Interviewer: The starting design is a 74-residue minibinder: QEPIDLESDLNPEDFGFSPKEEEVYYEIAEIKDMARLAGLKVTKEEFKKLVELLKSGDMDGLFSYFEKLYKRQQ

Its target is a zinc/iron-chelating domain-containing protein from Desulfosarcina, possibly just one domain: MNPLYQRPYFFDAGIRFQCKRCGACCTGAPGIVRVNEREVAGMAAYLGMSDSGVVDAYLSPRENGYRVREAPDGRCLFFESGCRIYPVRPLQCRTFPFWFANLRSEARWEAVRRECPGIGAGRRYTRTDILDILQQGMRLFTKASSVG

In silico complex, binder last:
Amino acid sequence: MNPLYQRPYFFDAGIRFQCKRCGACCTGAPGIVRVNEREVAGMAAYLGMSDSGVVDAYLSPRENGYRVREAPDGRCLFFESGCRIYPVRPLQCRTFPFWFANLRSEARWEAVRRECPGIGAGRRYTRTDILDILQQGMRLFTKASSVG
Amino acid sequence: QEPIDLESDLNPEDFGFSPKEEEVYYEIAEIKDMARLAGLKVTKEEFKKLVELLKSGDMDGLFSYFEKLYKRQQ
Repeated sequence: MNPLYQRPYFFDAGIRFQCKRCGACCTGAPGIVRVNEREVAGMAAYLGMSDSGVVDAYLSPRENGYRVREAPDGRCLFFESGCRIYPVRPLQCRTFPFWFANLRSEARWEAVRRECPGIGAGRRYTRTDILDILQQGMRLFTKASSVG
Repeated sequence: QEPIDLESDLNPEDFGFSPKEEEVYYEIAEIKDMARLAGLKVTKEEFKKLVELLKSGDMDGLFSYFEKLYKRQQ
């Protein structure tokens, strides 16, 4: 059995969350937003652009896939008054705030909660929901080359 | 062998990874934070193997090895 499911956590009673689309996590934050080839295709279809057009306008290549480019002020290029690609946003953005980096301690979680108005609102994510999302997020590290 | 300090910065070179490989920093961070969440103590060699399994995309192997280490600790 996956050991993550075998111990107690501060989130055992669940966490309420609803993205308020405020852009707090989309502006000025350190780190990168990863995008794989399948996600490029989804963005391209949604935006009515070619795959290469999306890459040229919004992304920078990496060894494995792409990263989203930022405006000079650190803002995600897809974010203006809201995320222009919200329905097709990358897995990394879809799983926020339920990342190992955010849940590794209650103190770290409290820091995230202070910056994200969506935490405490909306539906309750159960303990199992949260652990499942954590496992899903590990697929960010699946090699793009293994899919061809 | 002594557990590594999961609260410290972990350098790729210490585990035999190239510091020029950008992705390895994120892979190390992910394994570090997963081990911290699970309360798992790992040696340097065990941590290296977890990172290698993540790098290869072997999720079944990763969680199988993770479970093995966790059970030993119980």

How do they sit together?

Designer: All structures and outcomes here come from computation, with nothing measured experimentally. The binder's first helix lies across the target's F100, M138 and F141, forming salt bridges with target R34, R62 and R104. Its second helix also touches F141, and its third meets the target's N-terminus.

Interviewer: What does D33L do in the first helix?

Designer: Predicted affinity falls sharply. The aspartate rests against target F100 and A101 and pairs with R104, whereas the leucine candidate has no reliable placement. Losing that charge pairing is a plausible cause.

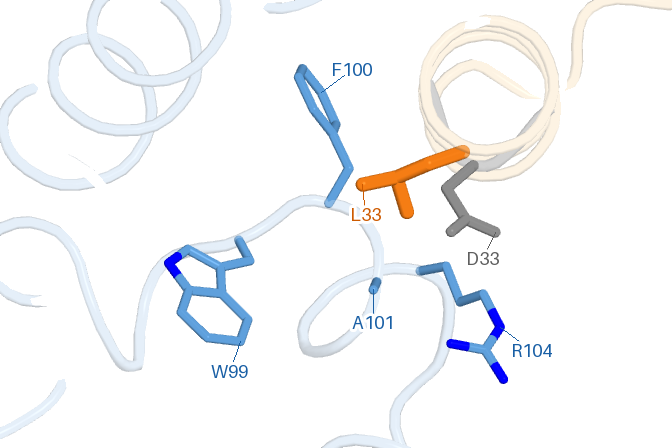
D33L overlaid on the earlier pose, with the old side chain gray, the new orange, and target F100, A101 and R104 blue. Throughout, dashed lines are the polar contacts of just the one model drawn; the text follows the consensus of the predictions, so the two can differ.

Interviewer: And R36T, a turn along?

Designer: The modelled interface improves, making this the baseline. Threonine still touches target R104 without putting a positive charge against it. That probably eases repulsion, although binder K32 now comes near R104.

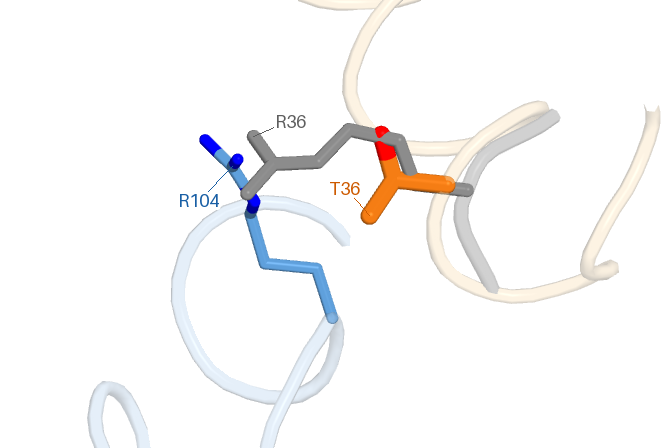
R36T beside target R104.

Interviewer: What about D33S with A38N, both in that helix?

Designer: Predicted affinity is lower. Serine loses the salt bridge to target R104, while asparagine trades a backbone hydrogen bond to target R7 for a bond to Y9. The missing bridge may matter again, but the edits aren't separated.

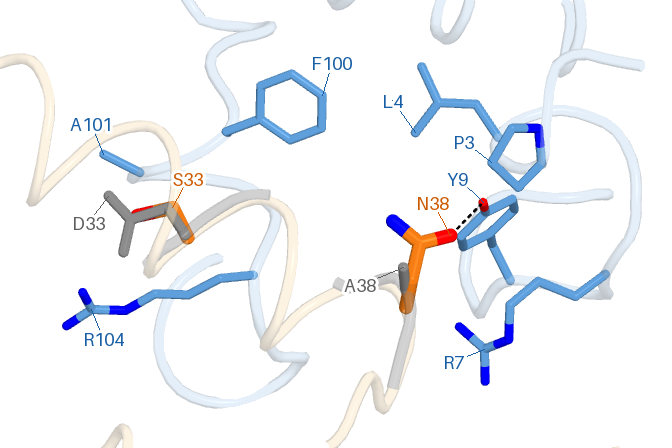
D33S and A38N with target R7, Y9, F100 and R104.

Interviewer: Suppose E21I in the loop accompanies Y26H in the first helix?

Designer: The modelled interface deteriorates badly. Isoleucine removes a negative charge near target E63, and histidine keeps target I32 while reaching F141. Binder E23 loses its bridge to target R34, but the contacts hardly explain so large a drop.

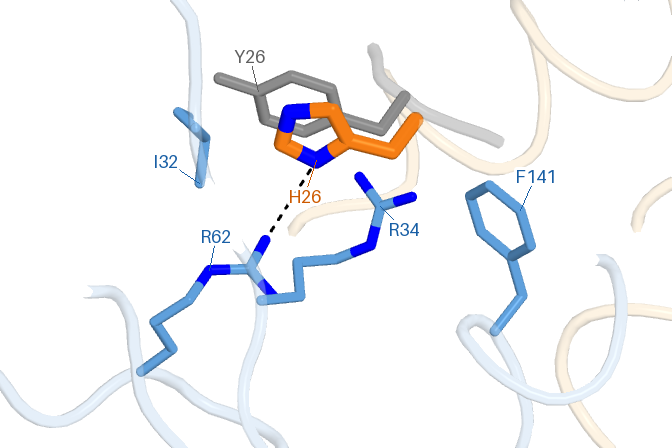
Y26H among target I32, R34, R62 and F141.

Interviewer: How does E30L fare with L54T, across the first two helices?

Designer: That candidate is less likely to bind, by the model. Binder L30 retains target F100 and F141 and adds M138. Binder T54 still meets target F141, though a smaller, more polar side chain may cover the ring less well. Either edit could be responsible.

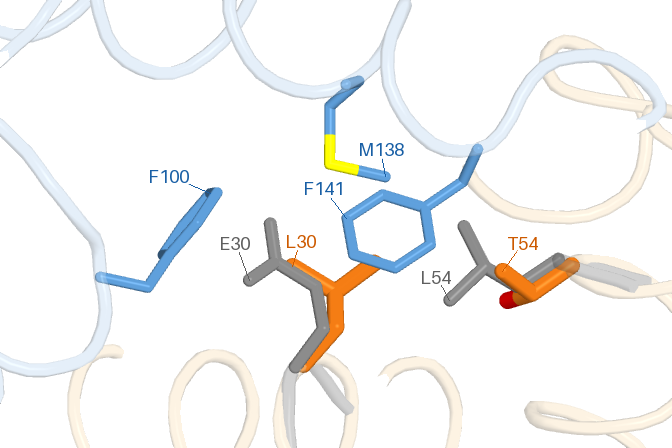
E30L and L54T near target F100, M138 and F141.

Interviewer: And two shorter side chains, E30D and A38G?

Designer: Together they are predicted to be very harmful. Aspartate bridges to target R34 but leaves F100 and F141, and binder E27 also loses F141. Glycine preserves the backbone bond to target R7. Reduced aromatic contact and a looser helix could both contribute.

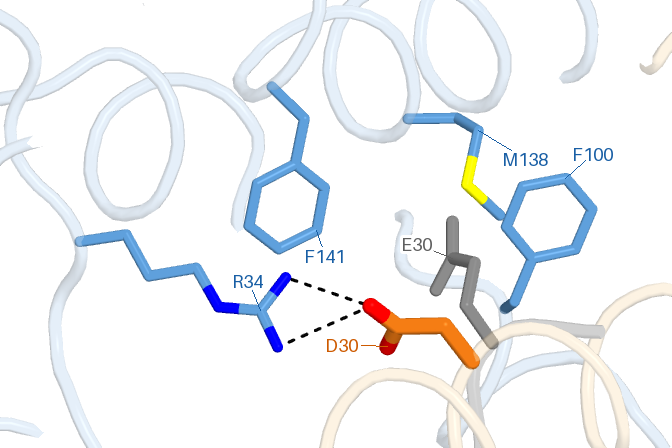
E30D with target R34, F100 and F141.

Interviewer: What happens with Y26E and E27S, neighbours in the first helix?

Designer: Predicted affinity rises, and both join the baseline. Where tyrosine leans on target I32, glutamate forms salt bridges with R34 and R62. Serine largely gives up contact with target F141. Complementing the arginines' charge looks useful, though neither edit appears alone.

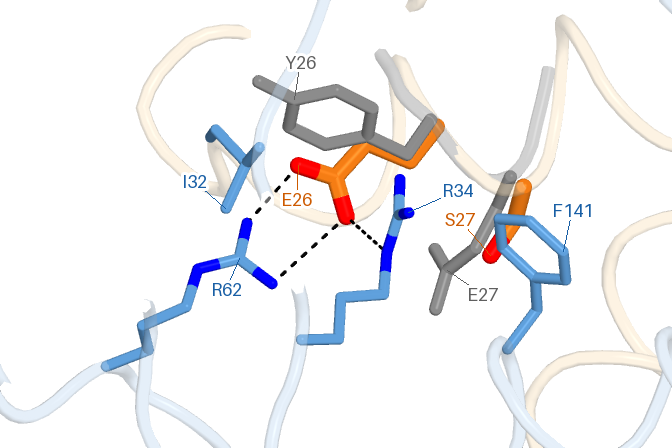
Y26E and E27S with target I32, R34, R62 and F141.

Interviewer: How about E23Y in the first helix and E67D in the third?

Designer: Predicted affinity falls. Tyrosine lies against target R34 and N64 but sacrifices the R62 salt bridge and some hydrogen bonding to that loop. Aspartate keeps target P3 and loses the bond to M1's backbone. Either polar loss could matter.

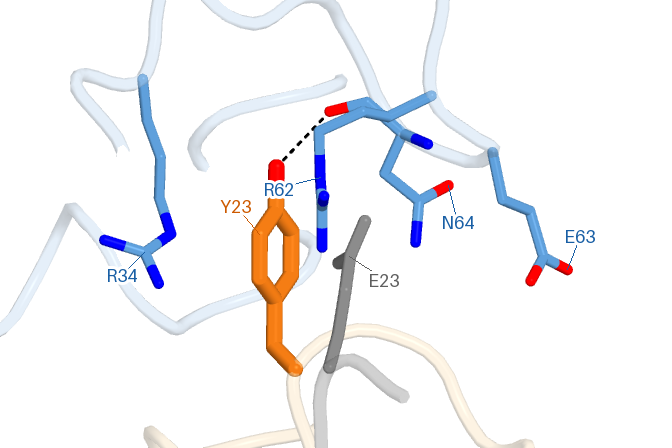
E23Y beside target R34, R62, E63 and N64.

Interviewer: And L37H with F66Q, in those same helices?

Designer: Binding becomes much less likely, by the model, which finds no dependable arrangement. In the baseline, leucine nestles against target Y9, F100 and R104, and phenylalanine covers target P3 and L4. Polar replacements presumably suit these largely hydrophobic surfaces poorly.

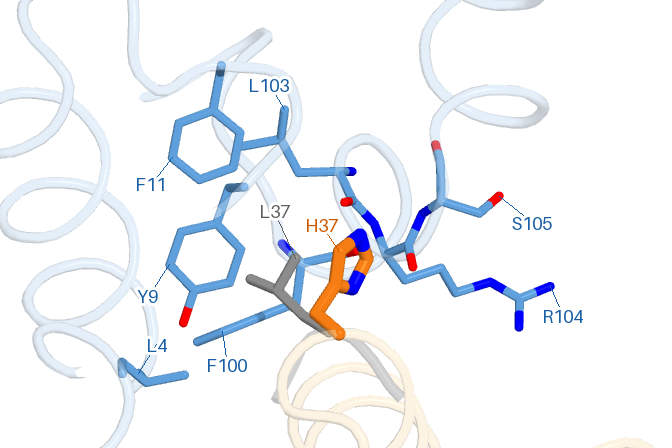
L37H overlaid on the earlier pose, near target Y9, F100 and R104.

Interviewer: What does M59F do in the third helix?

Designer: Predicted affinity is essentially unchanged, so methionine stays. Phenylalanine keeps target M138 and also reaches R139, an extra contact with no evident benefit.

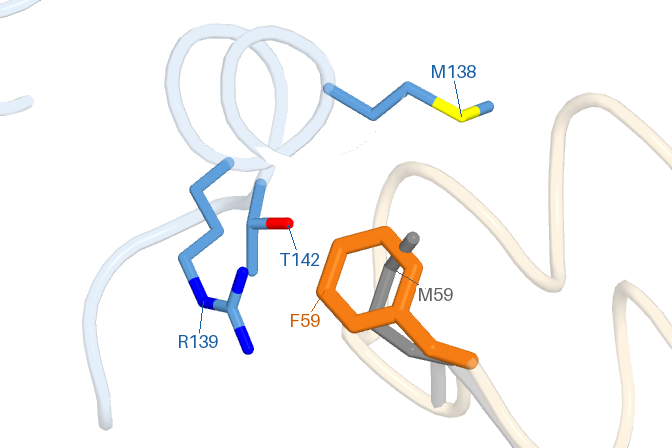
M59F near target M138, R139 and T142.

Interviewer: What about A38L in the first helix with F63W in the third?

Designer: The pair is predicted to be helpful and enters the baseline. Leucine keeps the backbone bond to target R7 and adds P3 and L4. Tryptophan leaves target M138, also reaches P3 and L4, and hydrogen-bonds to Q135. Fuller coverage of the N-terminal patch may explain their joint gain.

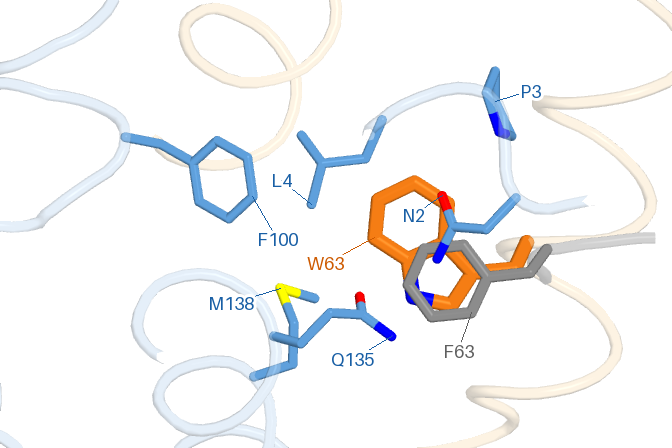
F63W among target N2, P3, L4 and Q135.

Interviewer: And L54Y in the second helix with E67A?

Designer: The modelled interface deteriorates. Tyrosine stays on target F141 and bonds to its backbone, but alanine loses the bond to target M1. Binder K55 also loses target K143, and binder M59 leaves target M138 and F141.

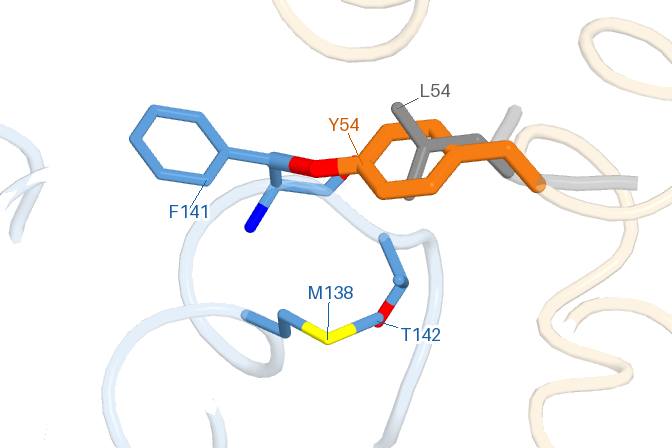
L54Y near target M138, F141 and T142.

Interviewer: How does L37E do alongside E67D?

Designer: Predicted affinity is far lower, and the binder's placement becomes uncertain. The baseline's L37 sits among target Y9, F100 and L103, where burying a charge is probably costly. Shortening binder E67 might also disturb its bond to target M1.

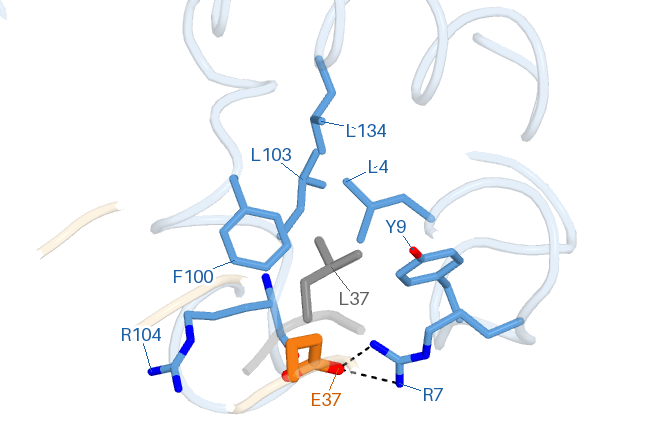
L37E among target Y9, F100, L103 and R104.

Interviewer: What does L54Y do alone?

Designer: Predicted affinity falls. Tyrosine touches target F141 as leucine does, but binder K55 and M59 again lose target K143 and F141, respectively. The bulky ring may displace its neighbours.

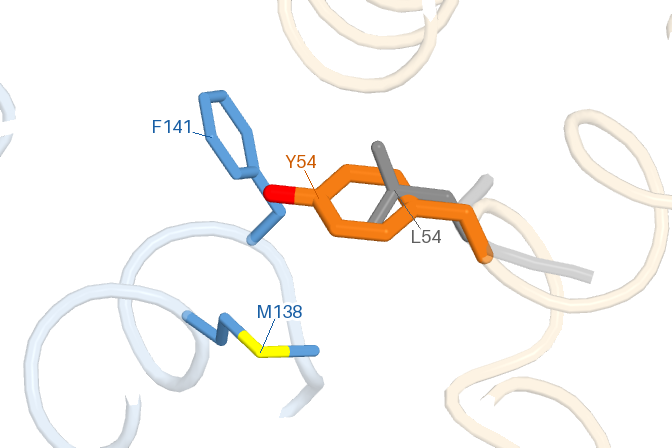
L54Y beside target M138 and F141.

Interviewer: And M34E in the first helix with L62I in the third?

Designer: They are predicted to be very harmful, leaving no convincing complex. Methionine lies against target F100 and M138, while binder L62 only grazes M138. Charge on that hydrophobic patch is the likelier cause.

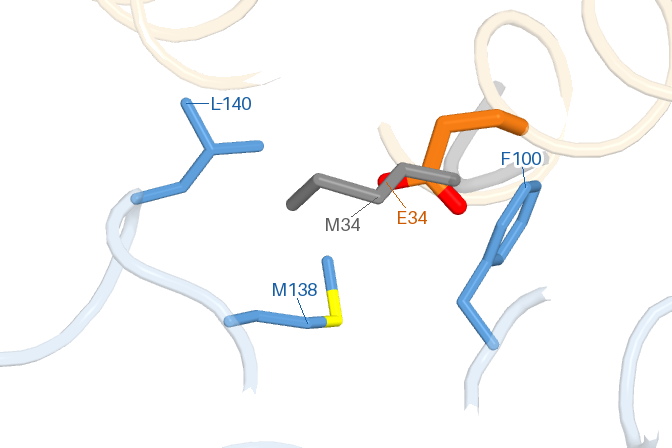
M34E near target F100 and M138.

Interviewer: What about E30Q with E67D?

Designer: The pair is predicted to be harmless, but isn't kept. Glutamine retains target F141 without F100, and aspartate touches target M1 without the hydrogen bond. This suggests that E67D's earlier partners, E23Y and L37E, account for most of those candidates' losses.

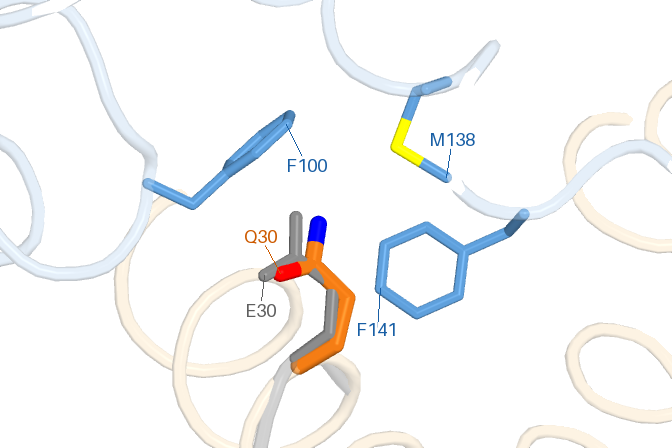
E30Q with target F100, M138 and F141.

Interviewer: And W63K with K71N, both in the third helix?

Designer: This candidate is less likely to bind, by the model. The new lysine meets target M138 but abandons N2, P3, L4 and Q135. Position 71 has no lasting target contact either way, so losing tryptophan probably matters more.

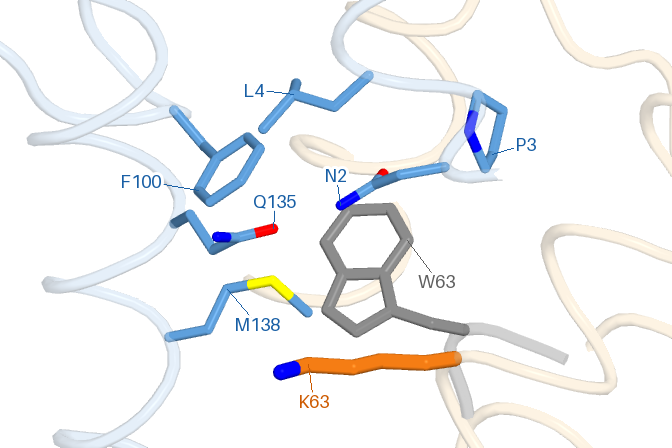
W63K among target P3, L4, Q135 and M138.

Interviewer: What does E21Q do in the loop?

Designer: Predicted affinity holds about level, and the baseline stays. Glutamine removes the like charge near target E63 and scarcely contacts it, suggesting that repulsion matters little there.

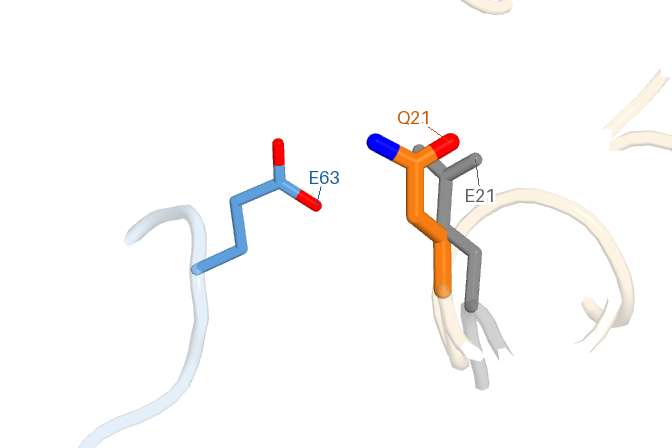
E21Q beside target E63.

Interviewer: And L54D?

Designer: The modelled interface deteriorates severely, with no trustworthy placement. A short, charged side chain presumably cannot replace leucine against target F141's ring.

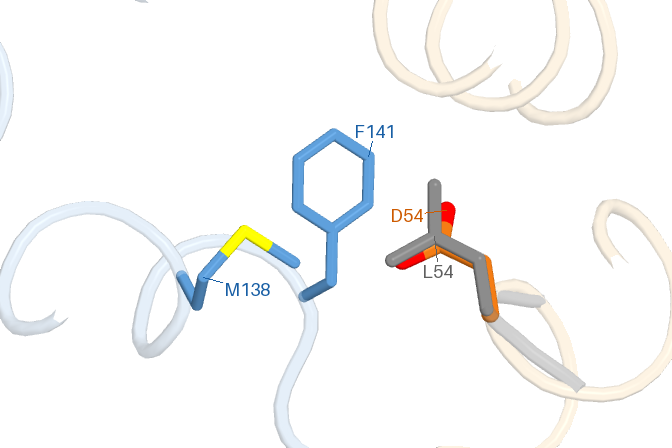
L54D overlaid on the earlier pose, near target M138 and F141.

Interviewer: Which design comes out best?

Designer: The one carrying Y26E, E27S, R36T, A38L and F63W, with a confidently modelled interface and far higher predicted affinity than the start: QEPIDLESDLNPEDFGFSPKEEEVYESIAEIKDMATLLGLKVTKEEFKKLVELLKSGDMDGLWSYFEKLYKRQQ

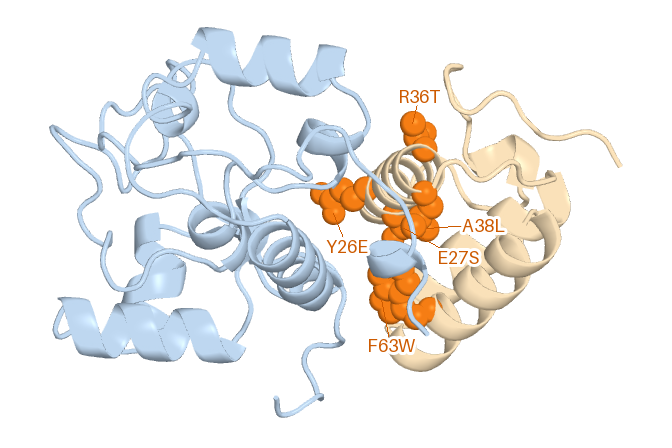
The final complex, with the target pale blue, the binder pale orange and changed side chains as orange spheres.

Interviewer: What does this target want from a binder?

Designer: The predictions favor a hydrophobic centre, with binder M34, L37 and L54 covering target F100, M138 and F141, and binder L38 and W63 over target P3 and L4. Around it they favor acids facing arginines: binder D33 at target R104, and binder E23 and E26 at the target's R34 and R62 patch. Neutral threonine suits binder position 36, while 21 and 59 tolerate some change. The predictions disfavor arginine at 36, tyrosine at 54, removing the acid at 33, and polar or charged replacements at 34, 37, 54 or 63, though several of these preferences rest on paired edits.